# Mutating an antibody against the GspB C-terminal domain

An aspartate sits on a target loop, just ahead of a strand of consecutive leucines. This site belongs to a Pseudomonadota protein containing the C-terminal domain of the type II secretion system protein GspB.

Target sequence: MRFSDLPVEVQVEIPKLQITVHAYSPVPKERLVGINDLLLREGGSVSPDLKLEQITPDGMVMTYKGYRFRRGVR

Starting antibody Fv: VH: EVQLQQPGPVLVKPGPSVKISCKASGFTFTERDMHWVKQSHGKSLEWIGLVDPSNGLTYYNQQFKGKATLTVDTSSSTAYMDLNSLTSEDSAVYYCTRRVSLKTYRYVWGTGTTVTVSS VL: QIVLTQSPALMAASPGEKVTITCSVSSSIDSDYLHWYQQKSETSPKPWIYGTSNLASGVPVRFSGSGSGTSYSLTISSMEAEDAATYYCQQTYTMPWTFGGGTKLEIK

Here is the predicted structure of the unmutated complex.
């Protein structure tokens, strides 16, 4: 689901996400995303409740308190 | 209260390397990336790159790949920048900087370290 | 990479004069990630305005910032002698971070 599809009360809890770099590769170990001044690989966390699950060619998949959503680069 | 402390001026000879520290206090060291910036005398600022203190991952401006190496020591809440193969073009003031928290877009800046490379 | 172009590169203003310095951004960015620094001769750059319009601690209220998208400005409502400095804009929206070339503001 997209971020905008999340319940409104969930959306207001998620901080604004700045994507500073997005590097995709078919090789998972080479994937990298910069989010809110943090460099993350798949499985990394922006905060205790907000995790980067997957890096995709055009964005990423994140989870927040059991909600799974998609995010573009911009 | 949040602070990034850097050493005072250093004078070095061409050829070897120099390592500059940036000690963080007043916030959780591993929470945000540490960025480094160069300012040559009378010129604008150039972003060198960043290091994620939680995992040691780095991302460099292409212009500084091979020149700068960014590391962290989480036990001392200190970030380091190592400049190798020093030339006069490396003479500059070097700053560390990081975001204060997720709730603000404000960055805190280090005190700056002047590096002078002279023969 | 995002290019920041400041205008003018050099200007002078008399005490009491309104000053406007501009920062043109090569592609649209979120205004939360556009910042300004003041640097005086022989000193470190000081954070001055962050997120386009928020004054850093200790910055006089005669300073203001505005803008969105590709066009940003720093304004001094009434020039004072201590405002003579070089001003830089910066974006932290995407990496590499980039800075404007600076605007040197002198007092007449």

The prefixes H: and L: mark the antibody's heavy and light chains, each numbered sequentially, and unprefixed residues belong to the target. All structures and outcomes here come from computation, not experiment. Each mutant is compared with the reference, the best design so far.

## Glutamate in place of H:Tyr59

Problem: Does glutamate in place of H:Tyr59 improve complementarity with the target?

Solution: No, predicted binding worsens. This CDR-H2 tyrosine rests against Val21 and Leu39, and the mutant cannot be placed reliably. A carboxylate probably suits that hydrophobic patch poorly.

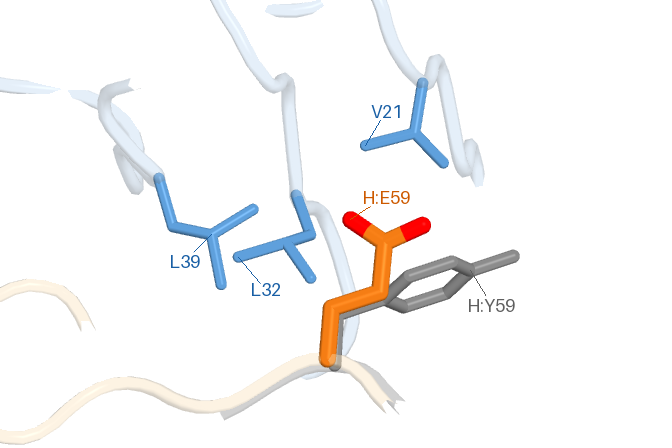
Glutamate (orange) in place of H:Tyr59 (gray), overlaid on the reference pose, with target Val21, Leu32 and Leu39 (blue). Throughout, dashed lines are the polar contacts of just the one model drawn; the text counts only contacts that most of the models share.

## Tyrosine in place of H:Leu57

Problem: Is tyrosine in place of H:Leu57 positive, negative or null for affinity?

Solution: Negative, by prediction. The CDR-H2 leucine lies against Leu39 and Arg41, whereas tyrosine yields no dependable binding mode. Its ring may be too bulky here.

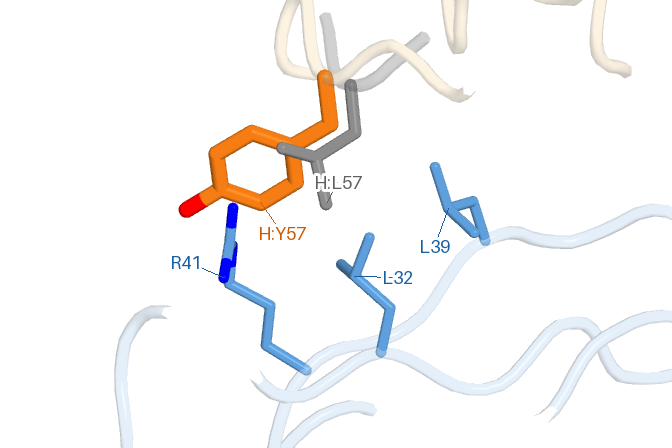
Tyrosine in place of H:Leu57, with target Leu32, Leu39 and Arg41.

## Lysine in place of L:Tyr33

Problem: Lysine in place of L:Tyr33: good idea or bad idea for binding?

Solution: Bad idea; modelled binding drops. The CDR-L1 tyrosine leans on Gln18, and with lysine the complex becomes uncertain. Losing the ring and adding positive charge near Lys16 could both contribute.

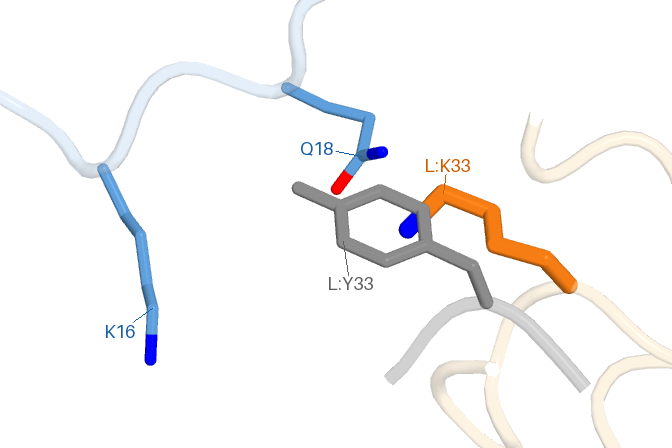
Lysine in place of L:Tyr33, with target Lys16 and Gln18.

## Lysine in place of H:Asp33

Problem: Is the mutant with lysine in place of H:Asp33 a stronger binder?

Solution: No, it is predicted to be weaker. This CDR-H1 aspartate nestles against Asp37 and Leu38, hydrogen-bonding to their backbones. The mutant has no trustworthy pose. Although lysine's charge complements Asp37, it may be too long for such close quarters.

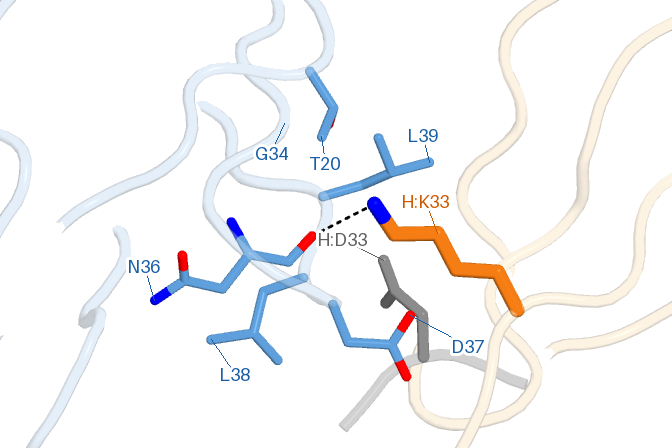
Lysine in place of H:Asp33, with target residues including Asp37, Leu38 and Leu39.

## Lysine in place of L:Trp97

Problem: How does lysine in place of L:Trp97 change binding?

Solution: It erodes predicted binding. The CDR-L3 tryptophan has no persistent target contact and the mutant's placement is unresolved, so contacts do not explain the loss. The ring may support the pairing of the antibody's chains.

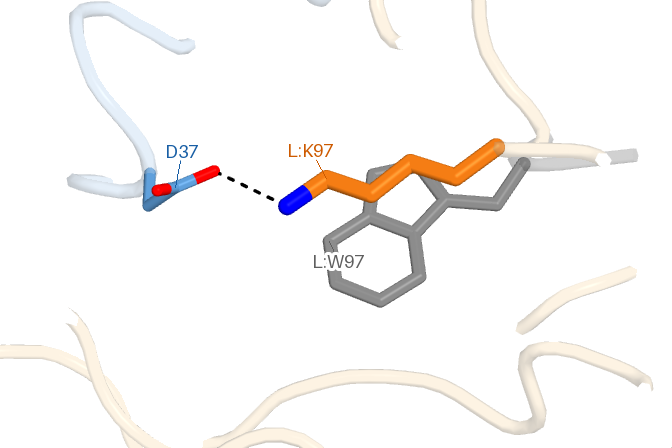
Lysine in place of L:Trp97, with target Asp37.

## Threonine in place of H:Asp52

Problem: What affinity change is expected with threonine in place of H:Asp52?

Solution: A large predicted increase, and this mutant becomes the reference. The CDR-H2 aspartate only grazes Leu38 and Leu39, while threonine hydrogen-bonds to the Leu39 backbone. Nearby, H:Arg32 now meets Asp37 and Leu38, and H:His35 hydrogen-bonds to Asp37, which loses its salt bridge with H:Arg99. A small, neutral side chain probably lets the heavy chain settle better against the leucine strand.

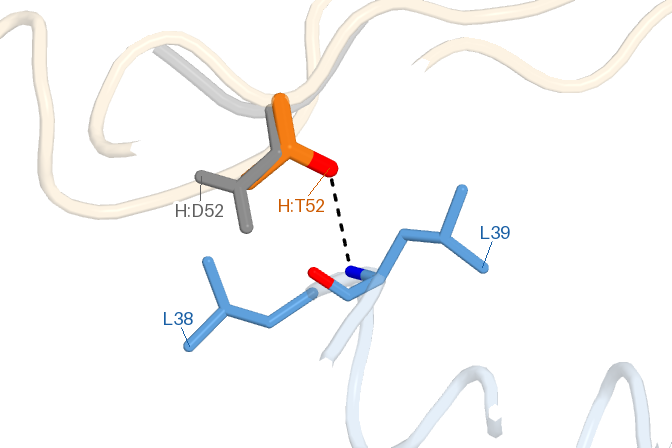
Threonine in place of H:Asp52, with target Leu38 and Leu39.

## Valine in place of L:Ile29

Problem: Does valine in place of L:Ile29 improve the fit to the target?

Solution: No, computed binding is essentially unchanged, and isoleucine stays. Neither residue touches the target consistently from this CDR-L1 position, and both are branched and hydrophobic.

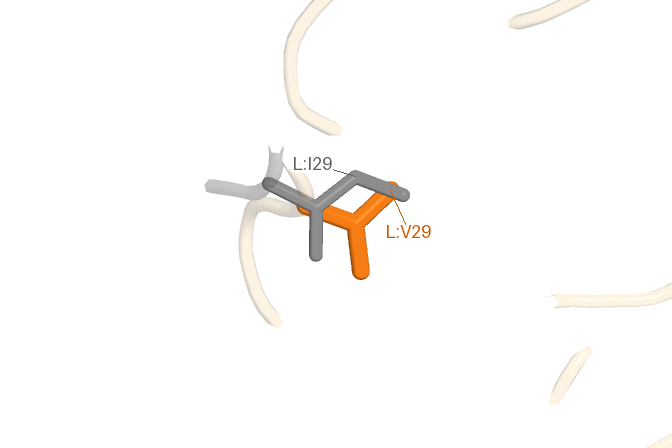
Valine in place of L:Ile29, with no target residue close enough to draw.

## Serine in place of L:Thr92

Problem: Does serine in place of L:Thr92 rate as positive, negative or null for affinity?

Solution: Null is the prediction, so the reference stands. Both residues hydrogen-bond to Gln18 through the CDR-L3 backbone, which apparently does not need threonine's methyl group.

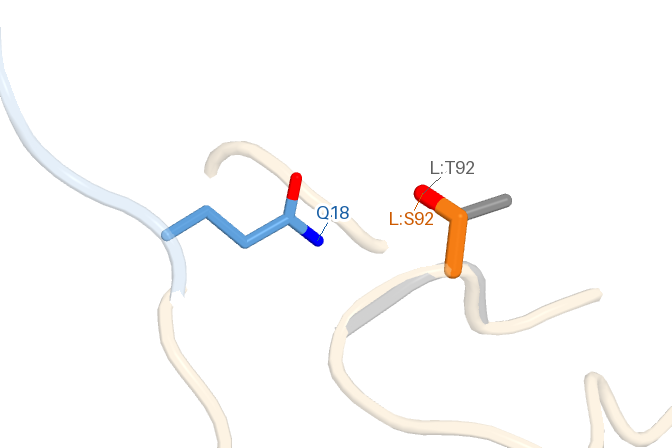
Serine in place of L:Thr92, with target Gln18.

## Leucine in place of H:Tyr107

Problem: Is leucine in place of H:Tyr107 a good or bad idea for binding?

Solution: Neither, really. Predicted binding holds steady, and tyrosine stays. This CDR-H3 tyrosine touches and hydrogen-bonds to Asp37, while leucine makes no lasting contact. Asp37 also loses its bond to H:His35, but gains one to H:Tyr105, regains the H:Arg99 salt bridge and no longer lies near the charge of H:Asp33. These exchanges may cancel out.

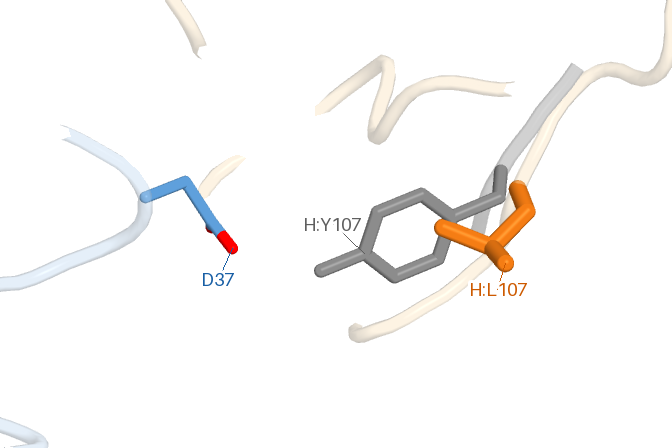
Leucine in place of H:Tyr107, with target Asp37.

## Lysine in place of H:Leu57

Problem: Does lysine in place of H:Leu57 make a stronger binder?

Solution: No, a far weaker one is predicted. Leucine now contacts Leu39, Leu40 and Arg41, and the mutant finds no convincing pose. Positive charge is probably unwelcome beside leucines and an arginine. Together with the tyrosine result, this suggests a preference for a compact aliphatic side chain.

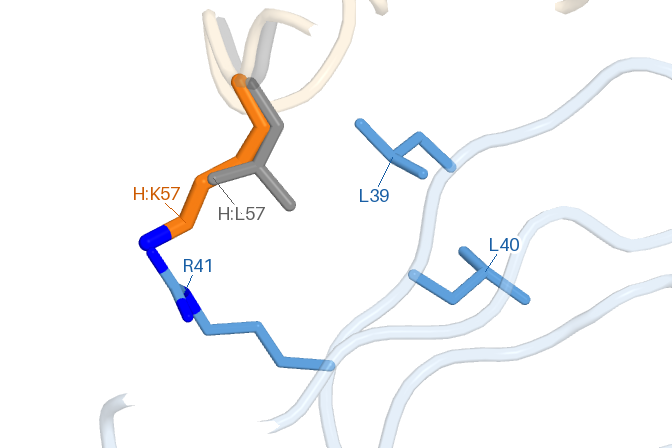
Lysine in place of H:Leu57, overlaid on the reference pose, with target Leu39, Leu40 and Arg41.

## Glutamine in place of L:Met95

Problem: Briefly, what does glutamine in place of L:Met95 do to binding?

Solution: It leaves modelled binding much as it is, and is not kept. Both CDR-L3 residues pair backbone to backbone with Thr20 and lie against Thr20 and Val21. Glutamine adds a hydrogen bond to Thr20, which may only repay the cost of shedding water.

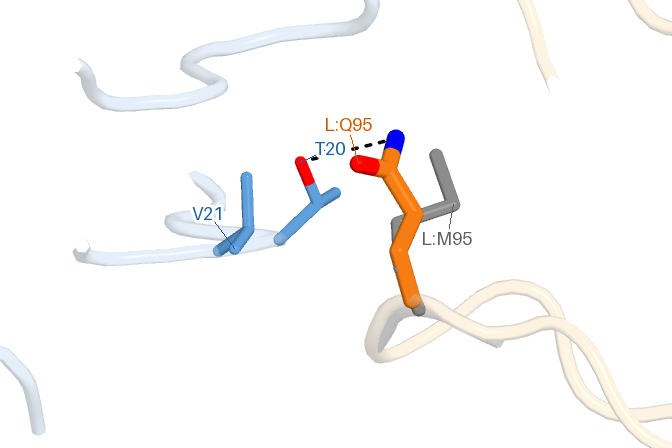
Glutamine in place of L:Met95, with target Thr20 and Val21.

## Tyrosine in place of L:Met95

Problem: What is the expected affinity change for tyrosine in place of L:Met95?

Solution: An increase is expected, making this the new reference. Tyrosine retains the backbone bond to Thr20 and the packing against Thr20 and Val21. Unchanged partners do not explain the gain, though a rigid ring may cover them better than flexible methionine or glutamine.

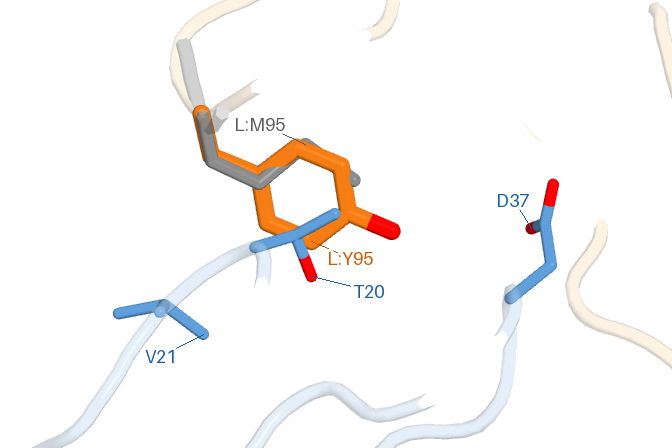
Tyrosine in place of L:Met95, with target Thr20, Val21 and Asp37.

## Histidine in place of L:Tyr33

Problem: Does histidine in place of L:Tyr33 improve complementarity at the interface?

Solution: No, computed binding worsens, so tyrosine remains. Histidine still rests on Gln18 and even hydrogen-bonds to it, but H:Tyr107 loses its packing against Asp37. Since lysine also fares worse, this position may favor tyrosine's larger aromatic surface.

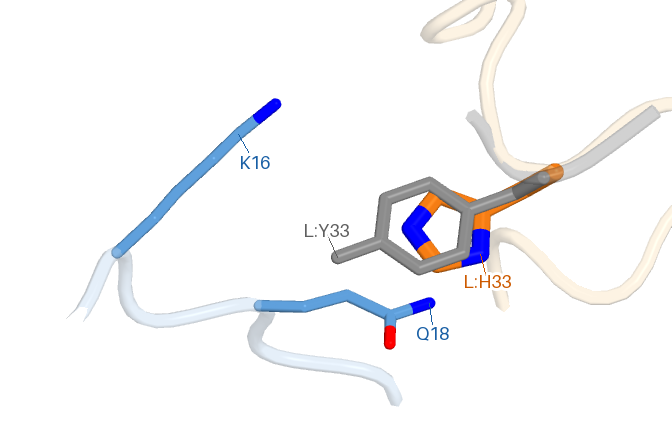
Histidine in place of L:Tyr33, with target Lys16 and Gln18.

## Serine in place of H:Asp33

Problem: Is serine in place of H:Asp33 positive, negative or null for affinity?

Solution: Positive, as modelled, and the mutation joins the reference. Aspartate hydrogen-bonds to the Leu38 and Leu39 backbones but holds its charge close to Asp37. Serine gives up those bonds and the Leu38 packing, while keeping the backbone pairing with Asp37 and adding hydrogen bonds to that residue.

Elsewhere, H:Thr52 gains packing against Leu38 and H:Tyr59 against Leu39, as H:Arg99 and H:Tyr107 release Asp37. Serine plausibly removes repulsion without lysine's bulk, though the surrounding shifts may matter too.

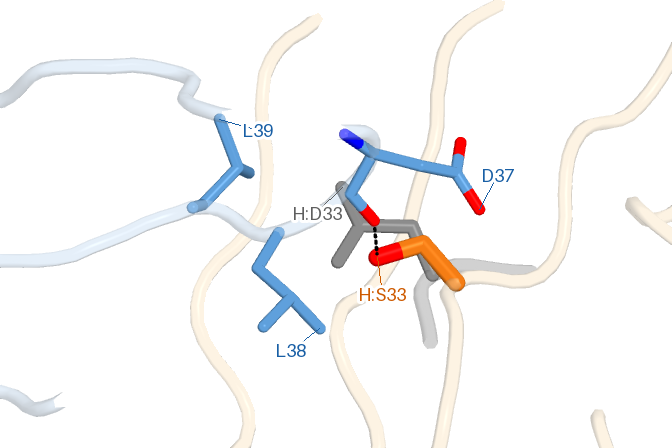
Serine in place of H:Asp33, with target Asp37, Leu38 and Leu39.

## Aspartate in place of L:Tyr93

Problem: Aspartate in place of L:Tyr93: good or bad for binding?

Solution: Neither; predicted affinity stays about level, and the reference is retained. The CDR-L3 backbone bond to Gln18 survives, suggesting that this side chain matters little. Neighboring L:Thr94 loses its bond to the Thr20 backbone without evident net cost.

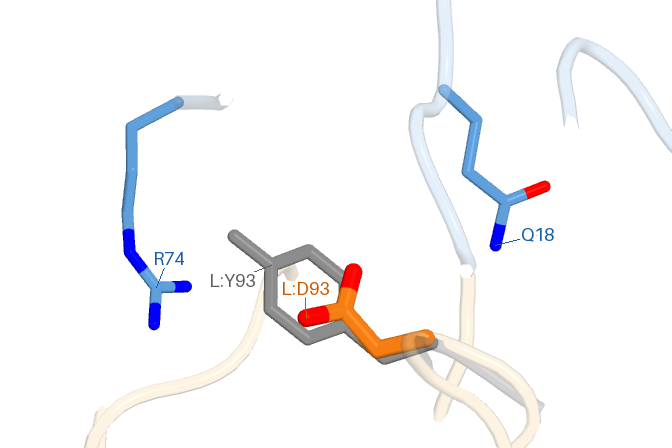
Aspartate in place of L:Tyr93, with target Gln18 and Arg74.

## Isoleucine in place of H:Leu50

Problem: Is the mutant with isoleucine in place of H:Leu50 a stronger binder?

Solution: No, it is predicted to bind about as well, and leucine stays. Both isomers touch Leu39 from CDR-H2, presumably offering similar hydrophobic surfaces.

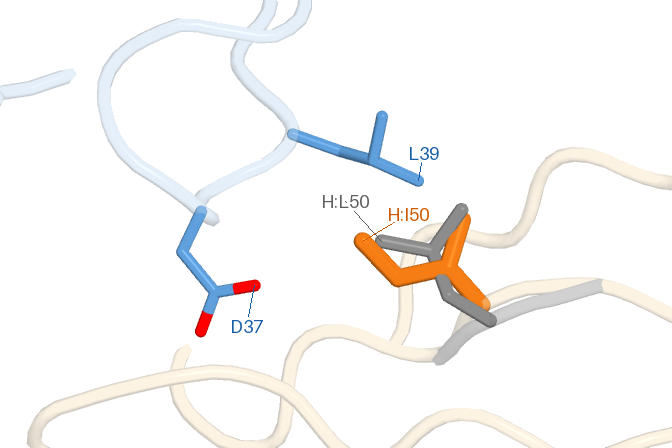
Isoleucine in place of H:Leu50, with target Asp37 and Leu39.

## What this target wants from a binder

The best design carries threonine in place of H:Asp52, tyrosine in place of L:Met95 and serine in place of H:Asp33. Its interface is modelled confidently, and its predicted binding is far better than the starting antibody's.

Final sequence: VH: EVQLQQPGPVLVKPGPSVKISCKASGFTFTERSMHWVKQSHGKSLEWIGLVTPSNGLTYYNQQFKGKATLTVDTSSSTAYMDLNSLTSEDSAVYYCTRRVSLKTYRYVWGTGTTVTVSS VL: QIVLTQSPALMAASPGEKVTITCSVSSSIDSDYLHWYQQKSETSPKPWIYGTSNLASGVPVRFSGSGSGTSYSLTISSMEAEDAATYYCQQTYTYPWTFGGGTKLEIK

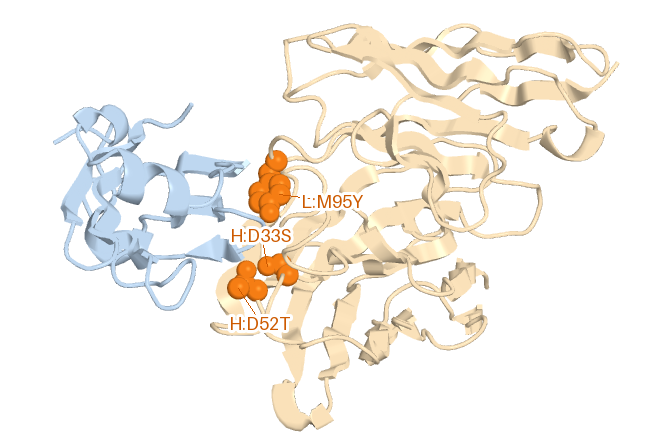
The final complex, with the target pale blue, the antibody pale orange and the mutated side chains as orange spheres.

Along the target's backbone from Asp37 to Leu39, the predictions favor small, neutral hydrogen-bonding residues, H:Ser33 and especially H:Thr52. Around Leu39 they favor hydrophobic cover from H:Leu57, H:Tyr59 and either H:Leu50 or its isoleucine counterpart.

On the light chain, they favor the rings of L:Tyr95 over Thr20 and Val21 and of L:Tyr33 beside Lys16 and Gln18. L:Thr92 and L:Tyr93 engage the target through their backbones and tolerate the replacements tried. L:Asp30 and L:Asp32 form salt bridges with Lys16, though no mutant tests their value.

The predictions argue against charge at H:Leu57, H:Tyr59 or H:Ser33, a bulky ring at H:Leu57, lysine or histidine at L:Tyr33, and lysine at L:Trp97. They also caution that an added hydrogen bond alone need not improve modelled binding.